# A minibinder against ribosomal RNA large subunit methyltransferase E

This site on ribosomal RNA large subunit methyltransferase E, from Alphaproteobacteria, mixes exposed leucine, methionine and aromatic side chains with several carboxylates. A binder has to cover the nonpolar surface while accommodating charged groups that are costly to take out of water.

Target sequence: MSRSGRNPDKRVKTAKRRTASSTRWLERQLNDPYVKQAKAEGYRSRAAYKLIELDDKFSLIKGSKRVVDLGIAPGGWSQVVRKLAPKASVVGIDLLPTDPIEGVTILQMDFMDDAAPEALQAGLDGAPDLVISDMAANTVGHKQTDHLRTMGLVEAAAWFAIENLEKGGAFVAKVLAGGTDQDLLTLLKKNFASVKHAKPPASRKGSSEWYVIAQKFKGRD

Starting minibinder, 63 residues in three helices: MSKTPVREAFVELFRAYRLKDNDVAKLRELIEKVIAGEDDGSEENAWEKDFARRQLKYLDENQ

Modelled complex:
């Protein structure tokens, strides 16, 4: 019989103020909430809620027809795409293994491999209109290399998007608040009409994790 | 076509980044290999080298 001003109440600030009384019981789940909610809703990872929250703000997914998930493992972001845009073609690609997701073509290969564009094209039946990437160094920052690696992963993903997106398409990726922002922003602003940053509520408060949202790809001449 | 030394080194660097190889000396070696590689004059190789130079700068500034 737990209640009152325990630790759960201290975390209520993230979304609590907008909930109606009929959702009071969901508020108690918010204190260990994204992990529990992901399990209850069938998502492989709490990372799914980061993409849902970005989509709520930027309208990324429901209009998409051909989506590439760079670094798909374990699959949470592609699961979101399947639920929100069930008619879209989705191809995920990763060096890491990923359990099958219904309606998603999953390629276990390096997206920098020369064979990757042809394989992605075959799975999508066209050029992507959305490229998403939640790749990062997958441990807490124990070493200086986690930042270096996350910067490198996002720049490779951005280059992939610029080379492969159809005109008008969007690119969404995990970034870190410091480090590469200026050079990456310059590249993205050159190629996209809108470039925004966001830290979704589902991101852990203490993390340096942010997301870049680049929309309206200008095309390749 | 990933035939140039620059492209080959870049792909190896990307694999190390994705597979979480945290050996700083190995990462620096791969970065320097991209920078030093003989390229084909393409915009892709130019970008790969410029990327590697920026990564090296970050590594040097945060050591």
């Amino acid at each position: 019989m737990s209640r009152s001003g325990r630790n759960p109440d201290k975390r209520v600030k993230t979304a609590k103020r907008r909930t109606a009384s009929s959702t009071r019981w969901l508020e108690r789940q918010l204190n260990d909430p994204y992990v529990k909610q992901a399990k209850a809703e069938g998502y492989r990872s709490r990372a799914a809620y980061k993409l849902i929250e970005l989509d709520d703000k930027f309208s990324l997914i429901k209009g998409s027809k051909r989506v590439v998930d760079l670094g798909i493992a374990p699959g949470g972001w592609s699961q979101v795409v399947r639920k929100l845009a069930p008619k879209a073609s989705v191809v995920g690609i990763d060096l890491l293994p990923t359990d099958p997701i219904e309606g998603v073509t999953i390629l276990q290969m390096d997206f920098m491999d020369d064979a990757a564009p042809e394989a992605l094209q075959a799975g999508l039946d066209g050029a992507p209109d959305l490229v998403i990437s939640d790749m990062a160094a997958n441990t807490v920052g124990h070493k200086q290399t986690d930042h270096l690696r996350t910067m490198g992963l996002v720049e490779a993903a951005a280059w992939f998007a610029i080379e492969n997106l159809e005109k008008g398409g969007a690119f969404v990726a995990k970034v870190l608040a410091g480090g590469t922002d200026q050079d990456l922003l310059t590249l993205l602003k050159k190629n996209f009409a809108s470039v925004k940053h966001a830290k979704p509520p589902a991101s852990r408060k203490g993390s340096s994790e942010w997301y870049v949202i680049a929309q309206k790809f200008k095309g390749r001449d | 076509m990933s035939k140039t030394p620059v492209r080959e080194a870049f792909v190896e660097l990307f694999r190390a980044y994705r597979l979480k190889d945290n050996d700083v000396a190995k990462l620096r070696e791969l970065i320097e290999k991209v920078i030093a590689g003989e390229d084909d004059g393409s915009e892709e190789n130019a970008w790969e080298k410029d990327f590697a130079r920026r990564q090296l700068k970050y590594l040097d500034e945060n050591q």

All structures and effects on binding are computed rather than measured, and each verdict reflects how a modelled interface is scored. Each mutant is made from and compared with the reference, the best design up to that point, and edits carry forward only when a mutant replaces it.

## Central contacts of helices 1 and 3

The mutant Tyr17Gln, Arg18Gln, Arg54Tyr is predicted to bind more weakly than the starting design. In the reference, binder Tyr17 lies against target Leu148, Arg149, Gly152 and Leu153, while Arg18 and Arg54 pair with target Asp94 and Glu155. Losing that ring and both charges may be costly, but the mutant has no reliable pose and the effects cannot be separated.

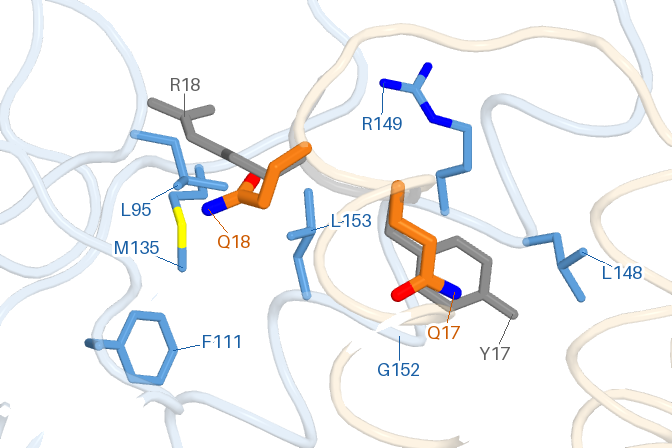
Arg18Gln and Tyr17Gln are laid onto the reference pose, with old side chains gray, new ones orange and target residues, including Leu95, Arg149 and Leu153, blue. Dashes in these pictures mark polar contacts in a single prediction; a bond that most other predictions lack is treated as absent in the text.

Gln55Leu alone gives a poorer predicted binder. Binder Gln55 both touches target Leu148 and hydrogen bonds to its backbone. A leucine side chain cannot make that bond, which plausibly explains the loss, although the mutant's placement is uncertain.

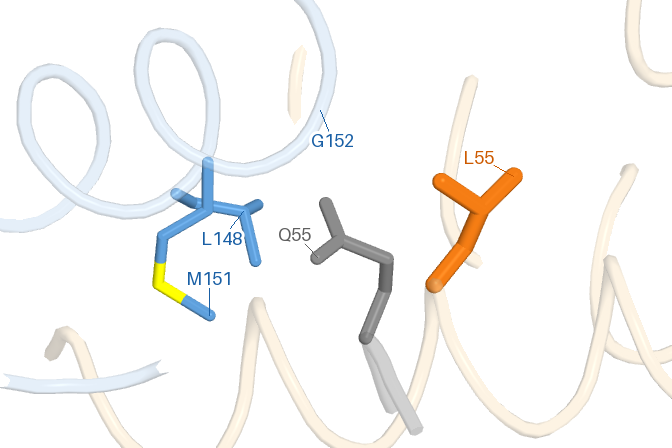
Gln55Leu is laid onto the reference pose beside target Leu148, Met151 and Gly152.

Phe14Met, Arg18Tyr and Lys20Glu together leave predicted binding about the same. They replace a ring lying against target Phe111 and Met112, the partner of target Asp94, and a lysine touching target Thr139. Without a dependable pose, the contacts cannot explain this tolerance.

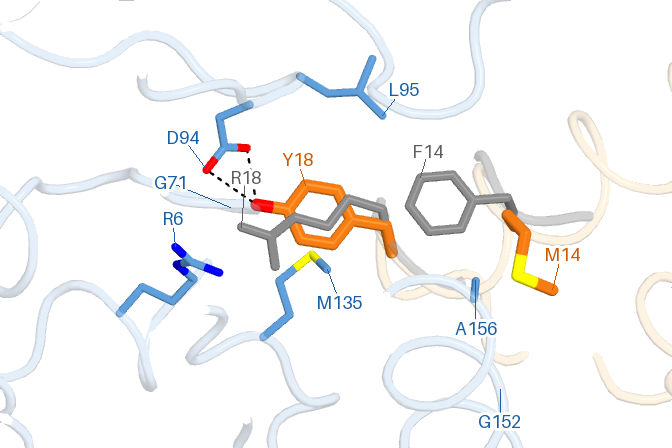
Arg18Tyr and Phe14Met appear with target Asp94, Leu95, Met135 and Ala156.

Tyr17Leu is level with the reference by the score. Leucine gives up target Gly152 and Leu153 but keeps Leu148 and Arg149, with a backbone hydrogen bond to the latter. Binder Arg7 loses its salt bridge to target Asp114, while new packing, including binder Ile31 against target Leu148, may compensate.

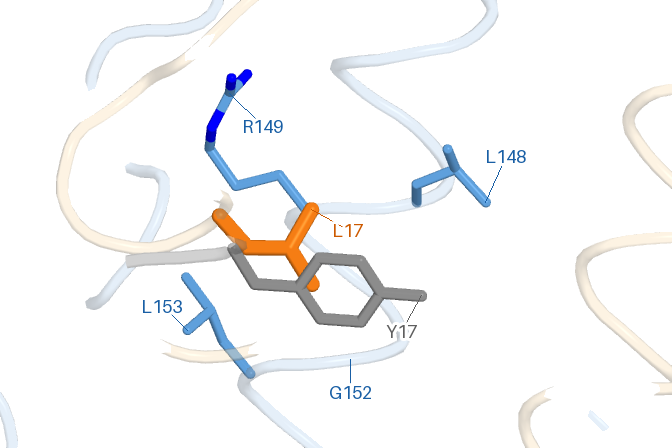
Tyr17Leu is shown against target Leu148, Arg149, Gly152 and Leu153.

## Around target Gln144 and Leu148

Asn62Ser, near the end of helix 3, makes no appreciable difference to predicted binding. Both side chains only graze target Gln144, so little seems to be at stake. A new salt bridge from binder Arg54 to target Asp183 brings no evident gain.

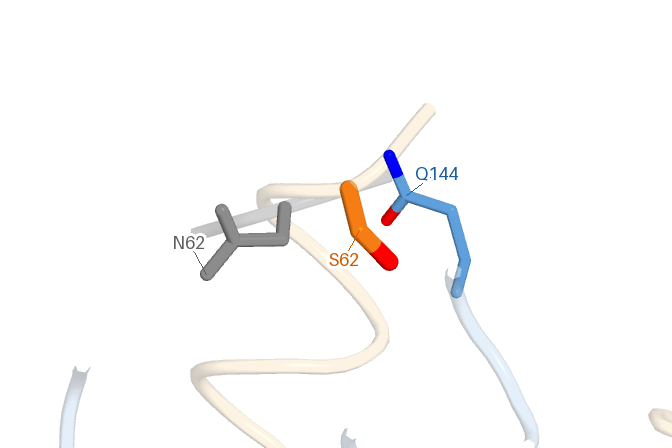
Asn62Ser is shown beside target Gln144.

With Ile31Phe in helix 2, the design is predicted to bind more weakly. The isoleucine has only marginal contact with target Leu148, and the mutant cannot be placed reliably. The larger ring might disturb the binder's own packing, but the contacts do not establish this.

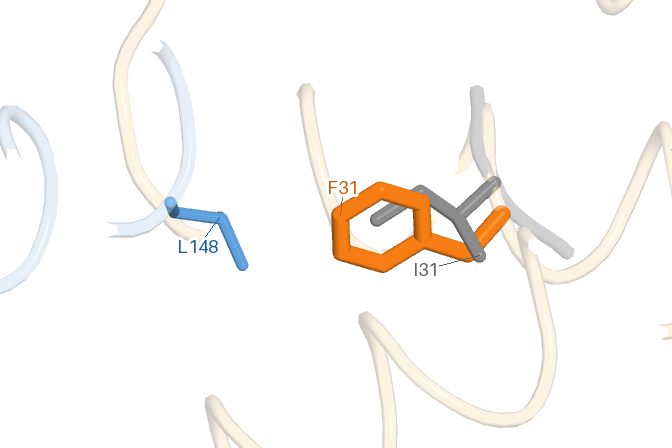
Ile31Phe is shown near target Leu148.

## Around target Trp159

Trp47Arg, in helix 3, is predicted to bind far more tightly and becomes the reference. The tryptophan rests on target Glu155 and Trp159, whereas arginine keeps the Trp159 contact and adds a salt bridge to target Glu163. Binder Glu44 no longer sits close to that same carboxylate, and binder Arg54 gains target Asp183. Arginine probably suits this spot because it can lie along an aromatic ring while answering a nearby negative charge.

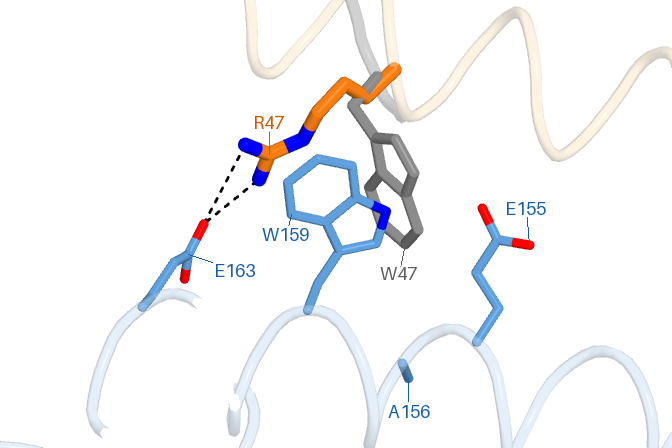
Trp47Arg appears with target Glu155, Ala156, Trp159 and Glu163.

## The helix 1 face and its neighbours

Phe14Met with Arg15Val is an equally good predicted binder and is not carried forward. Methionine covers less of the target than the ring does, touching Met112 and Gly152, and valine scarcely reaches target Leu95. Binder Arg18 switches from target Asp94 to Asp110 and meets Phe111, perhaps offsetting those losses.

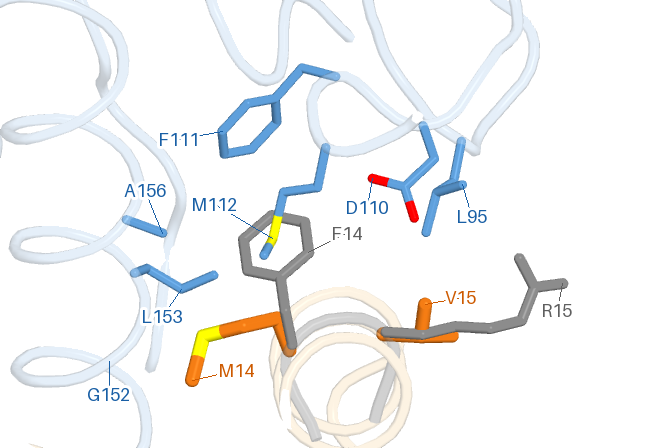
Phe14Met and Arg15Val appear with target Leu95, Asp110, Met112 and Gly152.

The combination Arg18Met, Leu27Val, Arg54Lys is far inferior by the score. Met18 retains nonpolar contacts but cannot pair with target Asp94, and the shorter Val27 largely withdraws from target Thr145 and Leu148. Lys54 still bridges to target Asp181 and Asp183 but misses Glu155, which arginine's broader head reaches. Any of these losses could contribute.

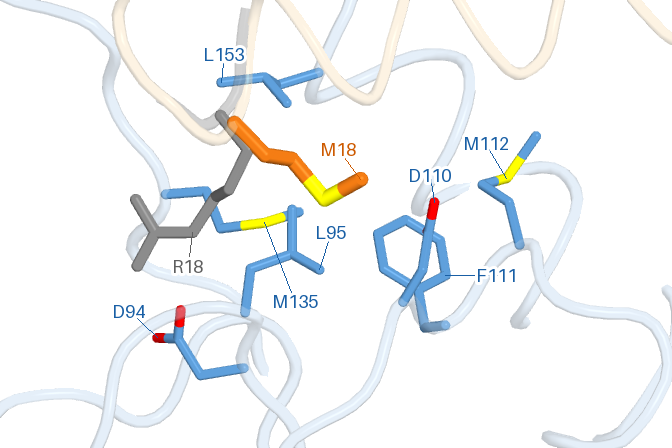
Arg18Met is shown with target Asp94, Leu95, Phe111 and Met135.

Tyr17Leu, Arg47Trp and Gln55Leu yield a far poorer predicted binder. No trustworthy pose emerges, but the new side chains can form neither the salt bridge to target Glu163 nor the hydrogen bond to the target's Leu148 backbone. The earlier single edits point to positions 47 and 55 more than to 17.

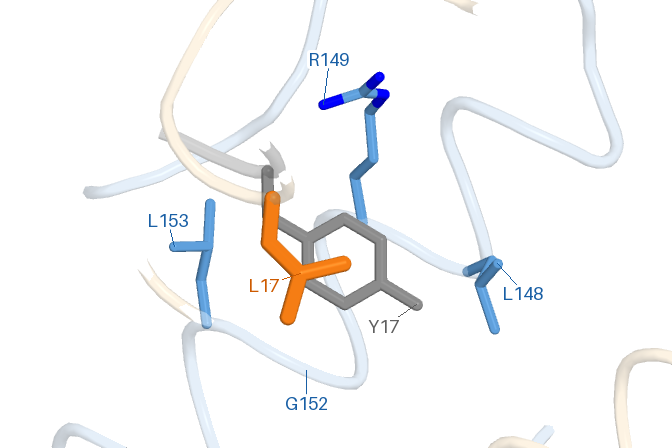
Tyr17Leu appears beside target Leu148, Arg149, Gly152 and Leu153.

Pairing Phe14Leu with Tyr58Phe is predicted to make binding far weaker. In the reference, binder Phe14 spans the target loop at Asp110 to Met112 and the helix at Leu153 and Ala156, while binder Tyr58 covers target His147, Leu148 and Met151. Leucine's branched shape or the missing hydroxyl could matter, but the uncertain pose leaves this open.

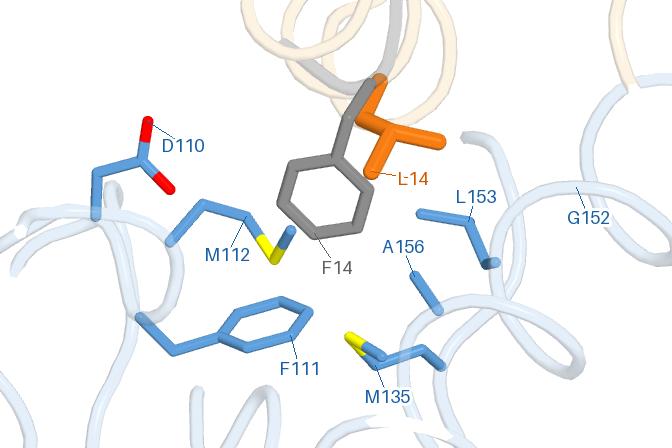
Phe14Leu is shown among target Phe111, Met112, Leu153 and Ala156.

The mutant Tyr17Arg, Arg47His is far inferior by the score. Its geometry is unresolved, but it puts a positive charge where binder Tyr17 lies against target Arg149. Histidine, short and mostly neutral, is also unlikely to preserve the salt bridge to target Glu163.

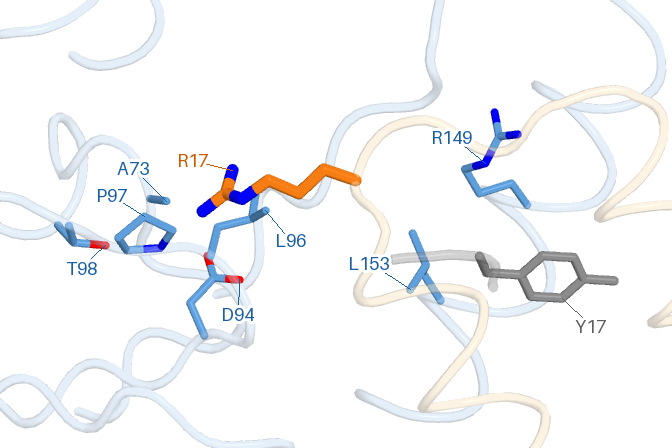
Tyr17Arg is laid onto the reference pose, with target Asp94, Leu96, Arg149 and Leu153 drawn.

Tyr17Phe, Asn22Gly and Tyr58Ile together make a much poorer predicted binder. Glycine removes the loop side chain that hydrogen bonds to target Thr145 and Arg149, isoleucine removes the ring over target His147, and position 17 loses its hydroxyl. With no reliable pose and no edit isolated, the loss cannot be apportioned.

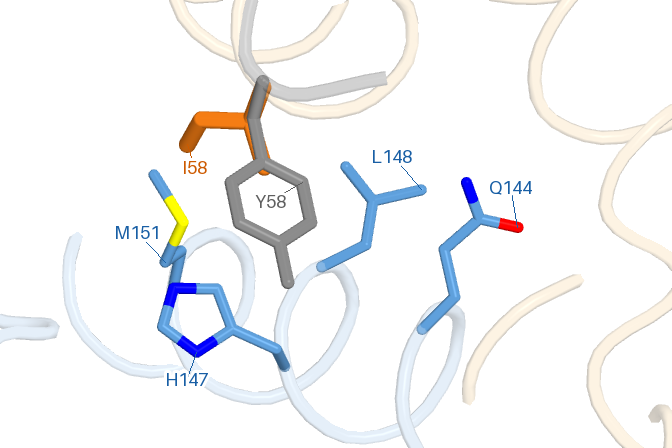
Tyr58Ile is laid onto the reference pose near target Gln144, His147, Leu148 and Met151.

With Tyr17Leu, Arg18Tyr and Arg47Trp, the design is predicted to bind far more weakly. Leu17 keeps target Leu148 and Arg149, and Tyr18 trades the salt bridge to target Asp94 for a hydrogen bond. Trp47 loses its link to target Glu163, which again lies close to binder Glu44. This reversal is the likeliest cause, given the effect of Trp47Arg alone.

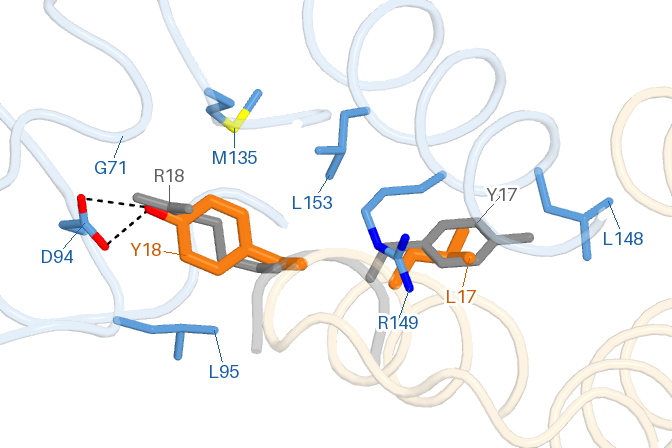
Arg18Tyr and Tyr17Leu appear with target Asp94, Leu95, Leu148 and Arg149.

Arg15Glu, Leu19Phe and Leu59Met give a mutant far inferior by the score. Binder Arg15 rests on target Leu95, Leu19 only brushes it, and Leu59 meets target Gln144 and Leu148. A glutamate near target Asp110 could be repelled, but the mutant's placement is doubtful and the other edits may also contribute.

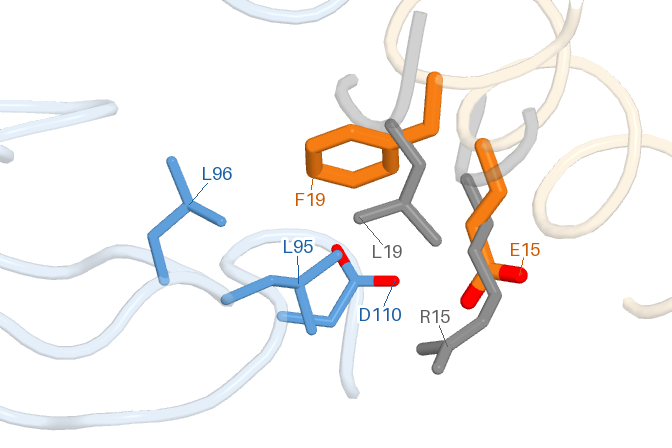
Leu19Phe and Arg15Glu are shown with target Leu95, Leu96 and Asp110.

## Along the target helix from Gln144 to Trp159

Asp21Val with Phe51Leu is a better predicted binder, and both edits enter the reference. Binder position 21 keeps its backbone hydrogen bond to target Arg149 while shedding a negative charge. Leu51 touches target Glu155 and Trp159, where the ring touches Gly152 and Glu155, and binder Glu48 also reaches Trp159. Either the altered packing or the reduced charge may be responsible.

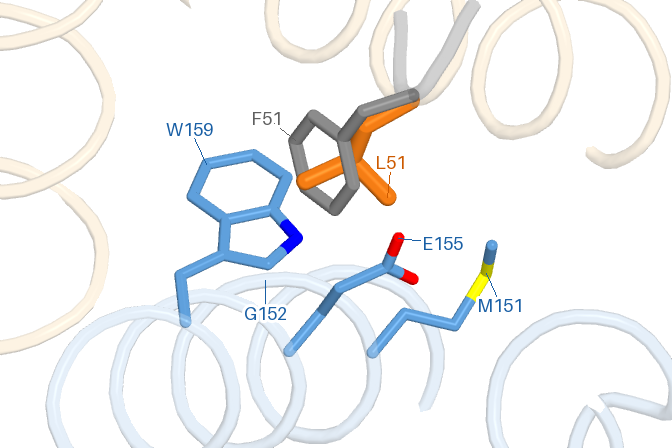
Phe51Leu appears with target Met151, Gly152, Glu155 and Trp159.

Leu51Phe with Leu59Gly is predicted to bind far more weakly. Glycine removes the side chain that meets target Gln144 and Leu148, and it tends to destabilize helices. Since earlier references accommodate Phe51, Leu59Gly is the stronger suspect, though it is not isolated and the pose is unreliable.

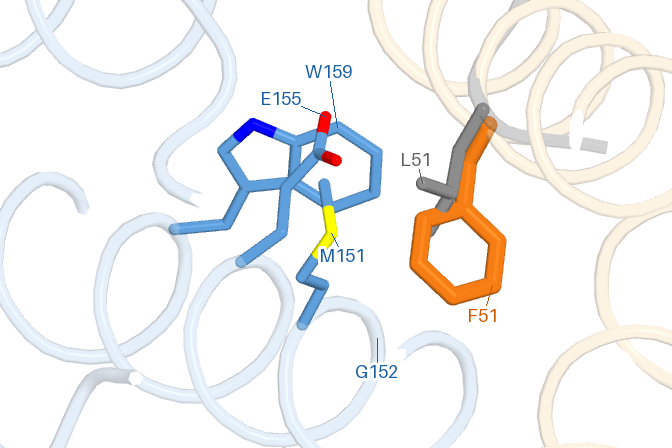
Leu51Phe is shown beside target Met151, Gly152, Glu155 and Trp159.

The mutant Phe14Met, Arg18Gln, Asn62Gln is superior by the score and becomes the reference. Met14 fits against target Met112, Gly152 and Ala156, giving up Asp110 and Phe111 among other contacts. Gln18 takes over that pair, hydrogen bonding to Asp110 in place of arginine's salt bridge to target Asp94. Gln62 exchanges a backbone hydrogen bond with target Gln144 for packing. Phe14Met and Arg18Gln each appear earlier in mutants that bring no gain, so they may complement each other here, although no single edit can be credited.

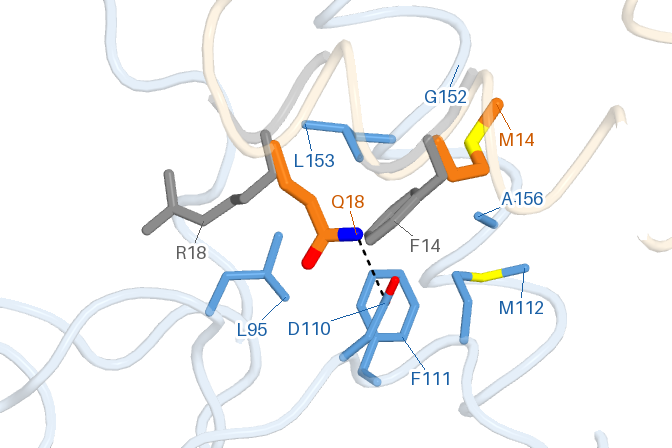
Arg18Gln and Phe14Met appear with target Leu95, Asp110, Phe111 and Met112.

## The whole interface

The best design of the series carries Phe14Met, Arg18Gln, Asp21Val, Trp47Arg, Phe51Leu and Asn62Gln. It is a far better predicted binder than the starting design, and its interface is modelled with confidence.

Final sequence: MSKTPVREAFVELMRAYQLKVNDVAKLRELIEKVIAGEDDGSEENAREKDLARRQLKYLDEQQ

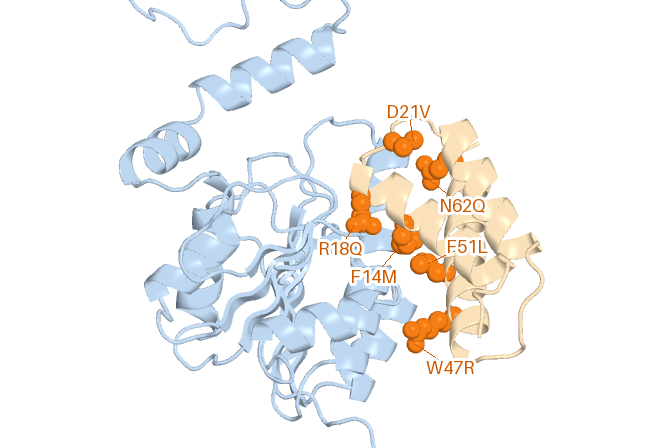
The final complex has the target in pale blue and the binder in pale orange, with side chains that differ from the start as orange spheres.

The predictions most clearly favor arginine at binder position 47, against target Trp159 and Glu163, and glutamine at 55, bonded to the target's Leu148 backbone. Evidence from combined edits also supports keeping binder Arg54 among the target carboxylates, Asn22 as a polar loop contact, and Leu27, Tyr58 and Leu59 around target Leu148. Position 17 accepts tyrosine or leucine, both of which offer nonpolar surface. Methionine at 14, glutamine at 18 and leucine at 51 are favored in the company of their accompanying edits.

The predictions disfavor tryptophan at 47, leucine at 55 and phenylalanine at 31. Less certainly, they argue against glutamine or arginine at 17, glutamate at 15 and glycine at 59. Overall, they favor a binder that covers the target's nonpolar helix face, supplies hydrogen bonds at its edges and presents arginines from helix 3 to the neighbouring acidic residues.